# Interface mutations in a minibinder against a bacterial PIN domain protein

The target was a bacterial PIN domain protein.

Target sequence: MRVYMDNCCLNRPFDDQSKMRIRLEAEAVLFIQEKIAAHEIELAWSYIVDYENSFNPFDEKQSAINDLKPFVTIDTDETDSILKNAVVIQKSGLKAFDALHVACAMETGCDYFITTDDTILKKLSGFAKIKVISPIEFIRILEEK

Starting binder sequence: MSKEEELEEFKKMVKFGSKFSPKNLAFIVYFIFRDDEEKKEELEKFLKENSEELYEYYKKYAA

Predicted complex (target, then binder):
């Protein structure tokens, strides 16, 4: 099983935890990261994750995301297929970076694209090319196995 | 981050150095700004004035 986590998902544990939903999502993300570190789930990466993380003004948060990189099993740089796929995906109404993330997840052959962004989850709820899912829903699927 | 902020951060990367290859950067900024004619025009002017290599990669995507 291979997953791609976008930057909003990776950052969730560092967001304001005053809302219960944010806390639940953060716990789900941390559990997924434990499975990745245990080699039970493969992690995909991309230059888009690195690019967006480079704008994080908080060194500790930026470093925590970079600490996942030793566990990455596959990453991708720019390809023509990423560009073509991102153009098509953006027609669903996604922001540019969101479309690029999904295209990179497809390029790396991921089973799941995991995000905390409700717009992505809504716009791609029936997307045939890759399963777009929240971290909470992903944990529910893992527990049902 | 707004498109103005993204463009300003990109300009800093070009001027002060970046770990990202010119091909990576060109791909990203082409895609981000392809539908924003004002920012696209500003971006192209900046590339022509500051990095011939980056502008050559950008033109390949924009073609």
């Amino acid at each position: 099983m291979r997953v791609y986590m976008d930057n909003c998902c990776l950052n969730r544990p560092f967001d304001d935890q005053s809302k219960m939903r944010i806390r639940l999502e953060a716990e789900a993300v941390l559990f997924i990261q434990e499975k990745i570190a245990a080699h039970e789930i493969e992690l995909a990466w991309s230059y888009i994750v690195d690019y967006e993380n480079s704008f994080n003004p908080f060194d500790e948060k930026q470093s925590a995301i970079n600490d996942l990189k030793p566990f990455v099993t596959i990453d991708t740089d720019e390809t023509d297929s990423i560009l073509k796929n991102a153009v098509v995906i953006q027609k669903s109404g996604l922001k540019a970076f969101d479309a690029l993330h999904v295209a990179c997840a497809m390029e790396t052959g991921c089973d799941y694209f995991i995000t905390t962004d409700d717009t992505i989850l809504k716009k791609l709820s029936g997307f045939a090319k890759i399963k777009v899912i929240s971290p909470i829903e992903f944990i529910r699927i893992l527990e049902e196995k | 981050m707004s498109k103005e902020e993204e463009l300003e951060e990109f300009k800093k990367m070009v001027k002060f150095g970046s770990k990202f290859s010119p091909k990576n950067l060109a791909f990203i900024v082409y895609f981000i700004f392809r539908d924003d004619e004002e920012k696209k025009e500003e971006l192209e002017k900046f590339l022509k004035e500051n990095s011939e290599e980056l502008y050559e990669y950008y033109k390949k995507y924009a073609a």

Binding was never measured, and every structure and outcome described here is a computational prediction.

## Trial 1: E9V+F10Y

Both mutations lay in helix 1 of the binder, where Glu9 rested against target Phe55 and Phe10 grazed target Tyr51. The variant was a far poorer predicted binder than the starting design. It could not be placed reliably on the target. Valine is poorly suited to helices and may have unsettled this one, but its effect could not be separated from that of the added tyrosine hydroxyl.

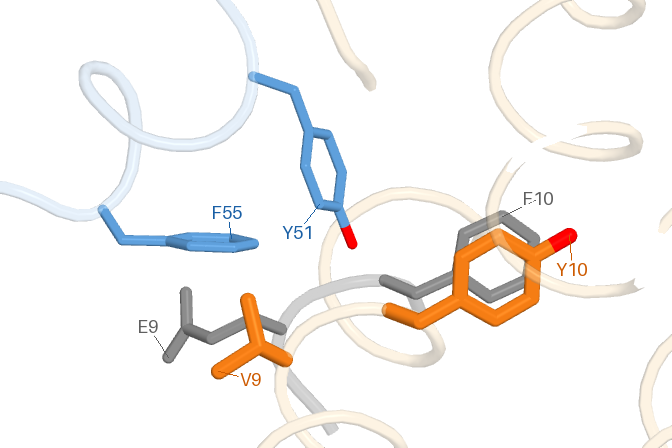
E9V+F10Y near target Tyr51 and Phe55, with old side chains in gray, new ones in orange and target residues in blue. In every panel, a dashed line is a polar contact in that particular model; the discussion ignores those that don't recur across predictions.

## Trial 2: F10M+F20Y

Binder Phe10 lay at the edge of target Tyr51, while Phe20, in a binder loop, sat against target Asp50, Tyr51 and Ser54. The calculation strongly disfavored the pair and gave no dependable binding arrangement. A hydroxyl at position 20 may have been hard to accommodate, or losing the ring at position 10 may have disturbed the binder's own packing.

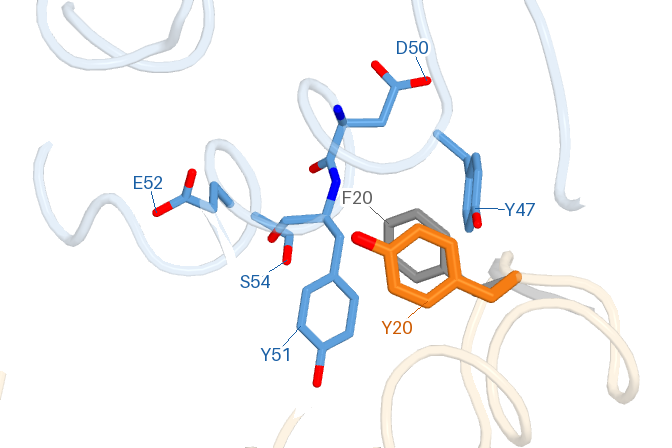
F20Y, overlaid on the earlier design's pose, near target Asp50, Tyr51 and Ser54.

## Trial 3: F31G+I32M

In binder helix 2, Phe31 occupied a largely nonpolar pocket formed by target Leu83, Ala86, Val87, Gln90, Ala96, Ala99 and Leu100. Its neighbor Ile32 touched target Phe97. This variant was a much poorer predicted binder, and its position on the target was uncertain. Glycine would both empty the pocket and loosen the helix, which makes it a plausible cause, although the methionine may also have contributed.

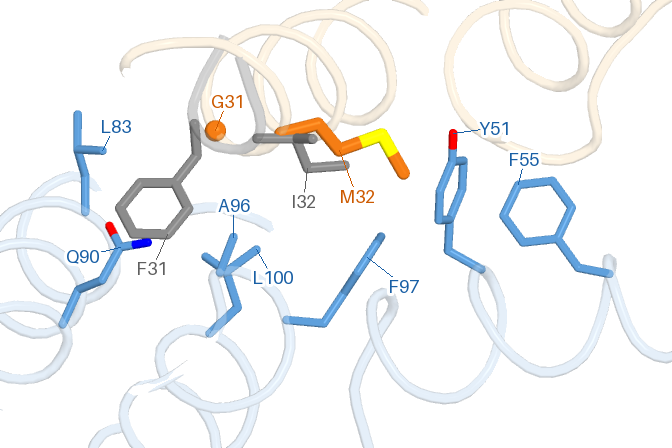
F31G+I32M, overlaid on the earlier design's pose, near target Leu83, Gln90, Phe97 and Leu100.

## Trial 4: F10Y+F27W

Binder Phe27, in helix 2, contacted target Tyr47, Glu78, Ile82, Leu83 and Leu100, whereas binder Phe10 only brushed target Tyr51. Enlarging both side chains was heavily disfavored by the calculation. No reliable complex emerged. Tryptophan may have been too bulky for the site, but F10Y was also present in trial 1 and could have been harmful in both cases.

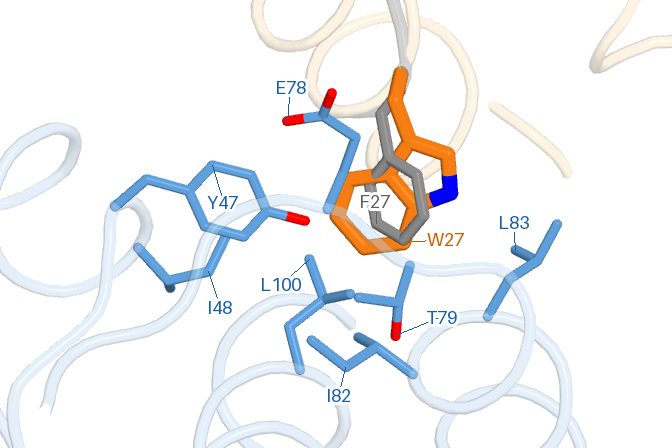
F27W, overlaid on the earlier design's pose, near target Tyr47, Glu78, Ile82, Leu83 and Leu100.

## Trial 5: I28V

Ile28, in binder helix 2, nestled among target Tyr47, Ile48, Tyr51 and Phe97. Shortening it to valine produced a far poorer predicted binder, with no well-defined placement. Valine has just one carbon fewer, so the result suggests that this aromatic-rich patch needed the full reach of isoleucine for close hydrophobic packing.

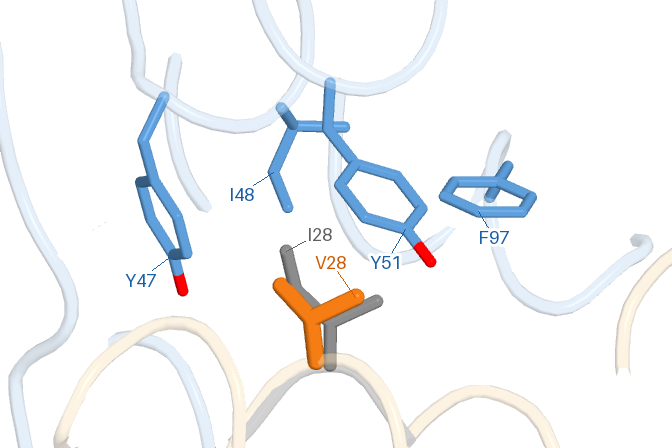
I28V, overlaid on the earlier design's pose, among target Tyr47, Ile48, Tyr51 and Phe97.

## Trial 6: N24S+F31W

Binder Asn24, in helix 2, lay against target Tyr47 and hydrogen-bonded to target Glu78. Binder Phe31 filled the pocket around target Val87 and Ala96. The combination was strongly disfavored by the calculation, which left the binding mode unresolved. Serine may have been too short to keep the hydrogen bond, tryptophan too large for the pocket, or both.

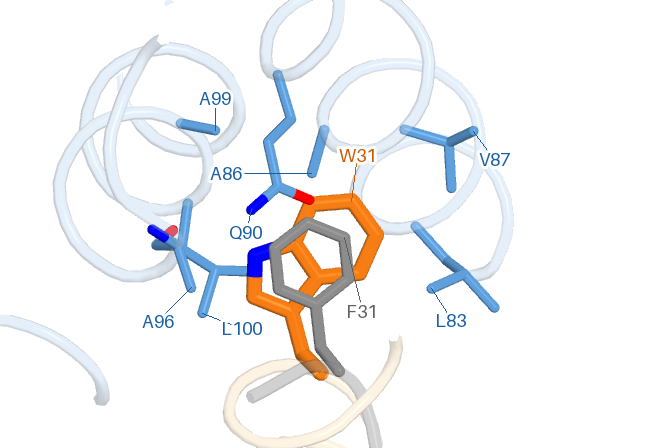
F31W, overlaid on the earlier design's pose, near target Leu83, Val87, Gln90, Ala96 and Leu100.

## Trial 7: F27M+I32F

These mutations removed a ring at binder Phe27, which touched target residues including Tyr47, Glu78 and Leu100, and added one at binder Ile32, beside target Phe97. The result was a much poorer predicted binder, so the starting design remained the running best. No trustworthy contacts could be assigned. The new ring may have crowded target Phe97, or flexible methionine may have fitted poorly at position 27.

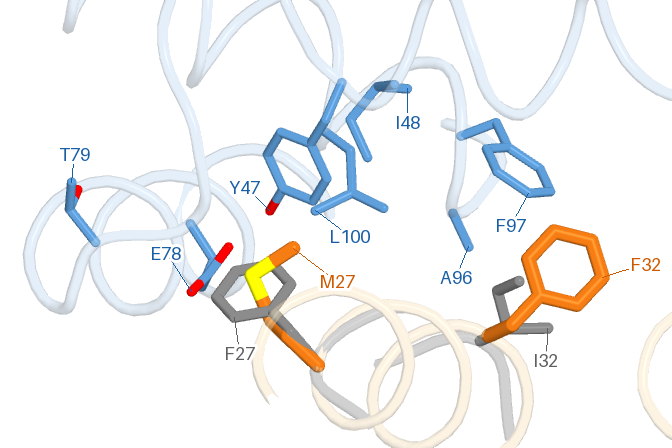
F27M+I32F, overlaid on the earlier design's pose, near target Tyr47, Glu78, Phe97 and Leu100.

## Trial 8: F27S

A small, polar serine replaced binder Phe27, whose ring had lain against target Tyr47, Glu78, Ile82, Leu83 and Leu100. The variant was a better predicted binder and became the running best.

Ser27 kept only the contact with target Glu78, while Tyr61, in binder helix 4, newly settled against target Leu83. The ring's extensive contacts were therefore dispensable in the model. One interpretation is that serine suited the charged glutamate better and left room for the binder to seat itself more comfortably.

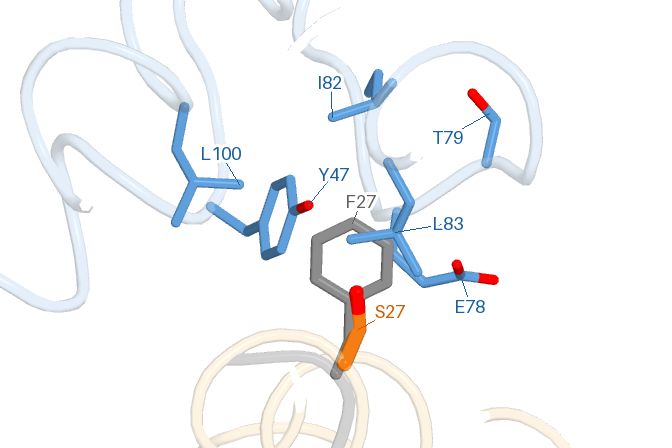
F27S near target Tyr47, Glu78, Ile82, Leu83 and Leu100.

## Trial 9: I32L

In the design now carrying F27S, binder Ile32, which touched target Phe97, was changed to its isomer leucine. The calculation showed no clear preference, and Ile32 was retained. Leucine met the same target ring, suggesting that a medium-sized aliphatic side chain served here regardless of where it branched.

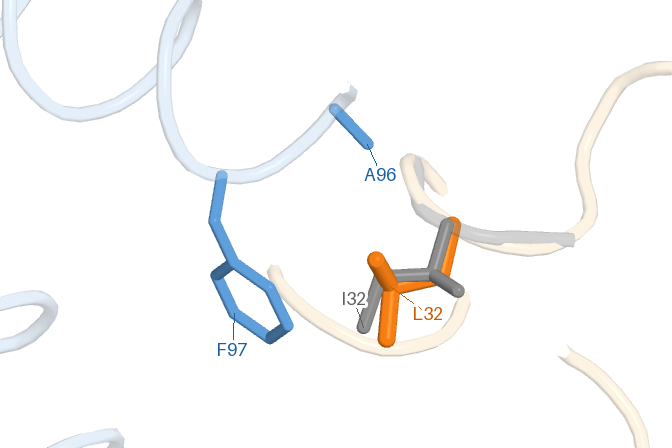
I32L beside target Ala96 and Phe97.

## Trial 10: M13L+K23E

Met13, in binder helix 1, spanned target Tyr51 and Phe55, and Lys23, in binder helix 2, lay against target Glu78. Relative to the running best, the double mutant was strongly disfavored by the calculation.

Leu13 reached only target Tyr51, and Glu23 had no persistent partner on the target. Binder Asn24 lost its packing with target Tyr47, as did binder Ile28 with target Phe97, while binder Ser27 exchanged packing for a hydrogen bond to target Glu78. Repulsion between the glutamates and the shorter reach of leucine could each have shifted the interface.

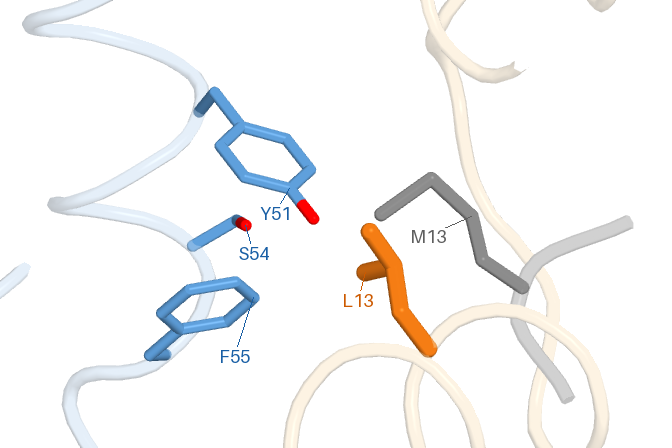
M13L near target Tyr51, Ser54 and Phe55.

## Trial 11: I28M

Methionine was substituted for binder Ile28, which contacted target Tyr47, Ile48, Tyr51 and Phe97. This gave a far poorer predicted binder that lacked a reliable orientation on the target. Methionine is hydrophobic too, but longer, unbranched and more flexible. Together with the valine result, this suggests that the patch depended on the particular shape of isoleucine.

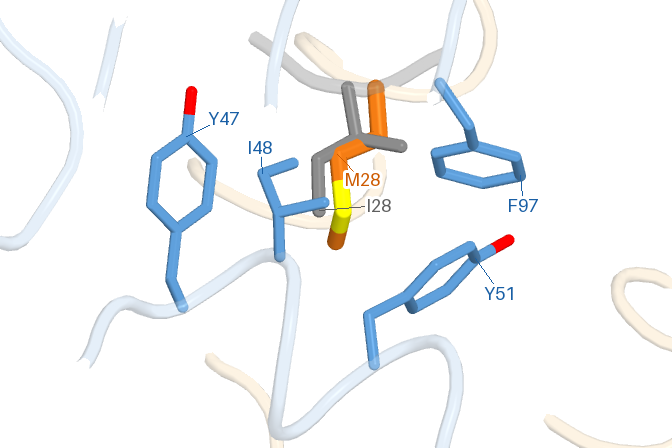
I28M among target Tyr47, Ile48, Tyr51 and Phe97.

## Trial 12: E6L+K23E

Glu6, in binder helix 1, made only glancing contact with target Phe97, and binder Lys23 adjoined target Glu78. The calculation heavily disfavored the variant and arrived at no convincing complex. K23E had now appeared in two unfavorable pairs, consistent with repulsion from target Glu78. It was never tested alone, however, so a cost from the leucine could not be excluded.

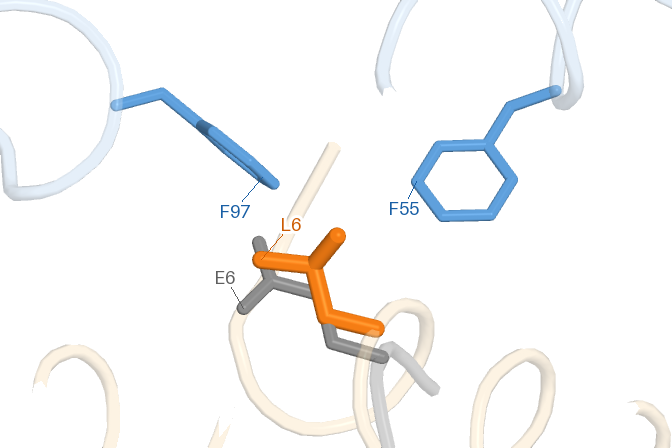
E6L near target Phe55 and Phe97.

## Trial 13: F31Y

This mutation added a hydroxyl to binder Phe31, in the pocket lined by target Leu83, Ala86, Val87, Gln90, Ala96, Ala99 and Leu100. The tyrosine variant was a much poorer predicted binder.

Tyr31 hydrogen-bonded to target Gln90 and the backbone of target Ala86, but no longer packed against target Leu83 or Ala99. Binder Lys23 and Ser27 also lost their packing with target Glu78, although the serine gained a hydrogen bond to it. Accommodating the hydroxyl probably displaced the ring, at a cost that the new hydrogen bonds did not repay.

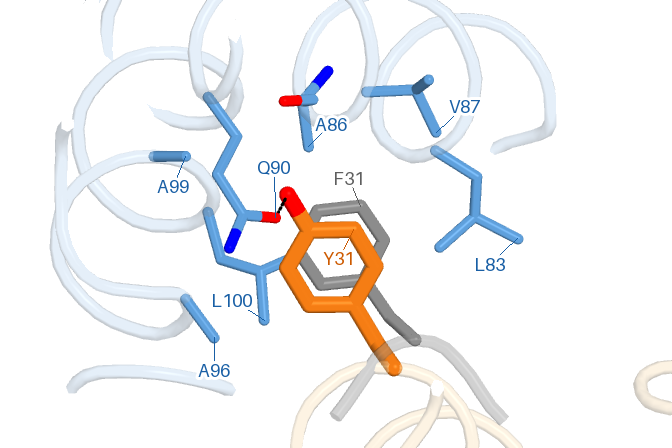
F31Y among target Leu83, Ala86, Val87, Gln90, Ala96, Ala99 and Leu100.

## Trial 14: E6Q+E9N

Neutral amides replaced two acidic residues in binder helix 1: Glu6, at the fringe of target Phe97, and Glu9, against target Phe55. Predicted binding was essentially unchanged, and neither mutation was carried forward. Gln6 made fuller contact with target Phe97, and Asn9 stayed against target Phe55. The negative charges thus seemed unnecessary, and the added contact brought no evident net gain.

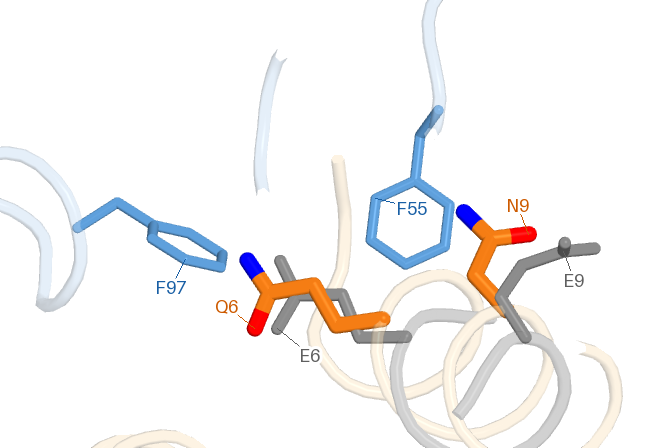
E6Q+E9N beside target Phe55 and Phe97.

## Trial 15: E6G

Binder Glu6, which scarcely reached target Phe97, lost its side chain altogether. The mutation was strongly disfavored by the calculation. Gly6 made no lasting contact with the target, but so small a loss does not explain the outcome. Glycine's flexibility may instead have destabilized helix 1, which presented binder Glu9 and Met13 to target Phe55.

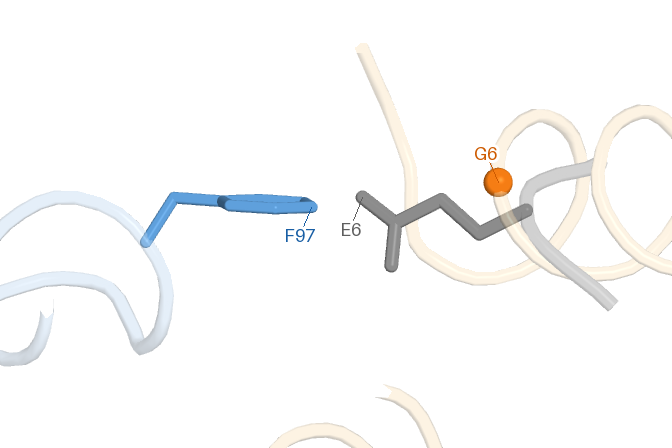
E6G near target Phe97.

## Trial 16: K23R+Y61K

Binder Lys23 rested against target Glu78. From helix 4, binder Tyr61 hydrogen-bonded to the same glutamate and touched target Leu83. The pair was favored by the calculation, and both mutations joined F27S in the running best.

Arg23 formed a salt bridge with target Glu78, while Lys61 formed salt bridges with target Glu78 and Asp80 and preserved the Leu83 contact. Binder Ser27 gained a hydrogen bond to target Glu78, and binder Tyr30 came against target Leu83. Better charge matching with this acidic patch is a likely explanation, with lysine's hydrocarbon stem standing in for the ring, but the contributions of the two mutations were not separated.

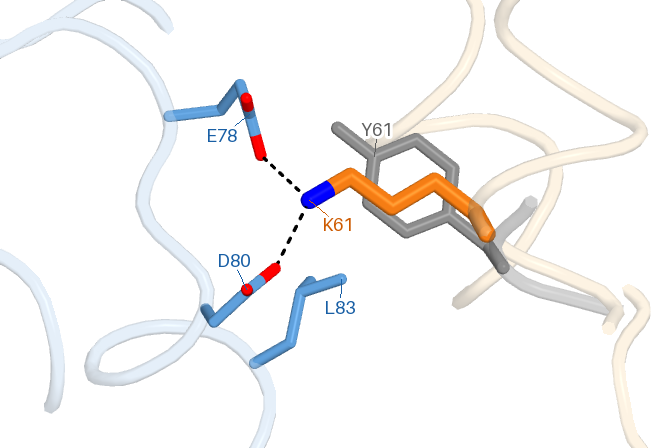
Y61K near target Glu78, Asp80 and Leu83.

## Trial 17: R23M+N24V

Nonpolar side chains replaced two polar neighbors in binder helix 2. Arg23 had formed a salt bridge with target Glu78, and Asn24 had touched target Tyr47 while hydrogen-bonding to target Asp77 and the Glu78 backbone. The variant was a far poorer predicted binder than the running best.

Met23 found no stable target contact, and Val24 retained only target Tyr47. Binder Ser27, Ile28 and Tyr30 lost packing with target Glu78, Phe97 and Leu83, respectively. Removing the polar links to the acidic loop probably loosened the seating of much of helix 2.

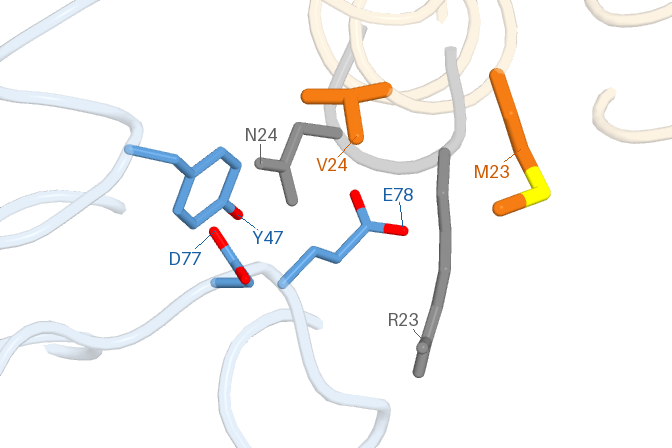
R23M+N24V near target Tyr47, Asp77 and Glu78.

## The final design

The best design overall carried K23R+F27S+Y61K. It was a far better predicted binder than the starting design, and its interface was modelled with confidence.

Final binder sequence: MSKEEELEEFKKMVKFGSKFSPRNLASIVYFIFRDDEEKKEELEKFLKENSEELYEYYKKKAA

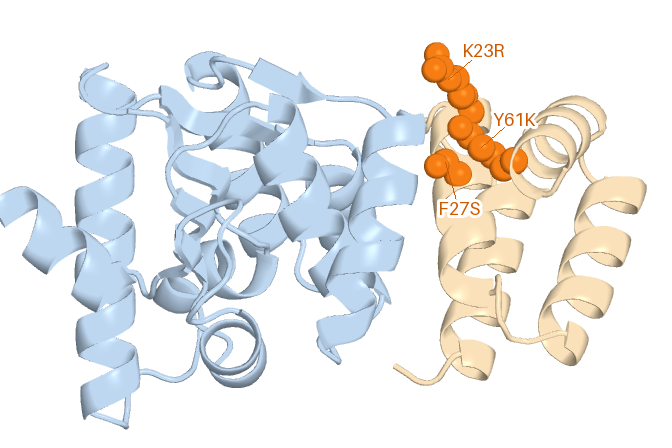
The whole final complex, with the target in pale blue, the binder in pale orange and the side chains changed by K23R+F27S+Y61K as orange spheres.

## What this target wants from a binder

The predictions favored closely fitted hydrophobic side chains on binder helix 2: isoleucine at position 28, against target Tyr47, Ile48, Tyr51 and Phe97, and phenylalanine at position 31, in the pocket around target Leu83, Val87 and Leu100. Binder position 32 accepted isoleucine or leucine. Binder Met13, Phe20 and Leu25 covered the surface around target Tyr51 and Phe55, and binder Arg34 hydrogen-bonded to target Gln90, although none of these was tested individually.

Around target Asp77, Glu78 and Asp80, the predictions favored polar and positively charged partners. The best combination placed arginine at binder position 23, asparagine at 24, a small serine at 27 and lysine at 61.

The predictions argued against even conservative changes at binder positions 28 and 31, and against glycine at position 6, although neutral amides were tolerated at 6 and 9. On the weaker evidence of paired mutations, they also disfavored a negative charge at position 23 and nonpolar side chains at 23 and 24, facing the target's acidic loop.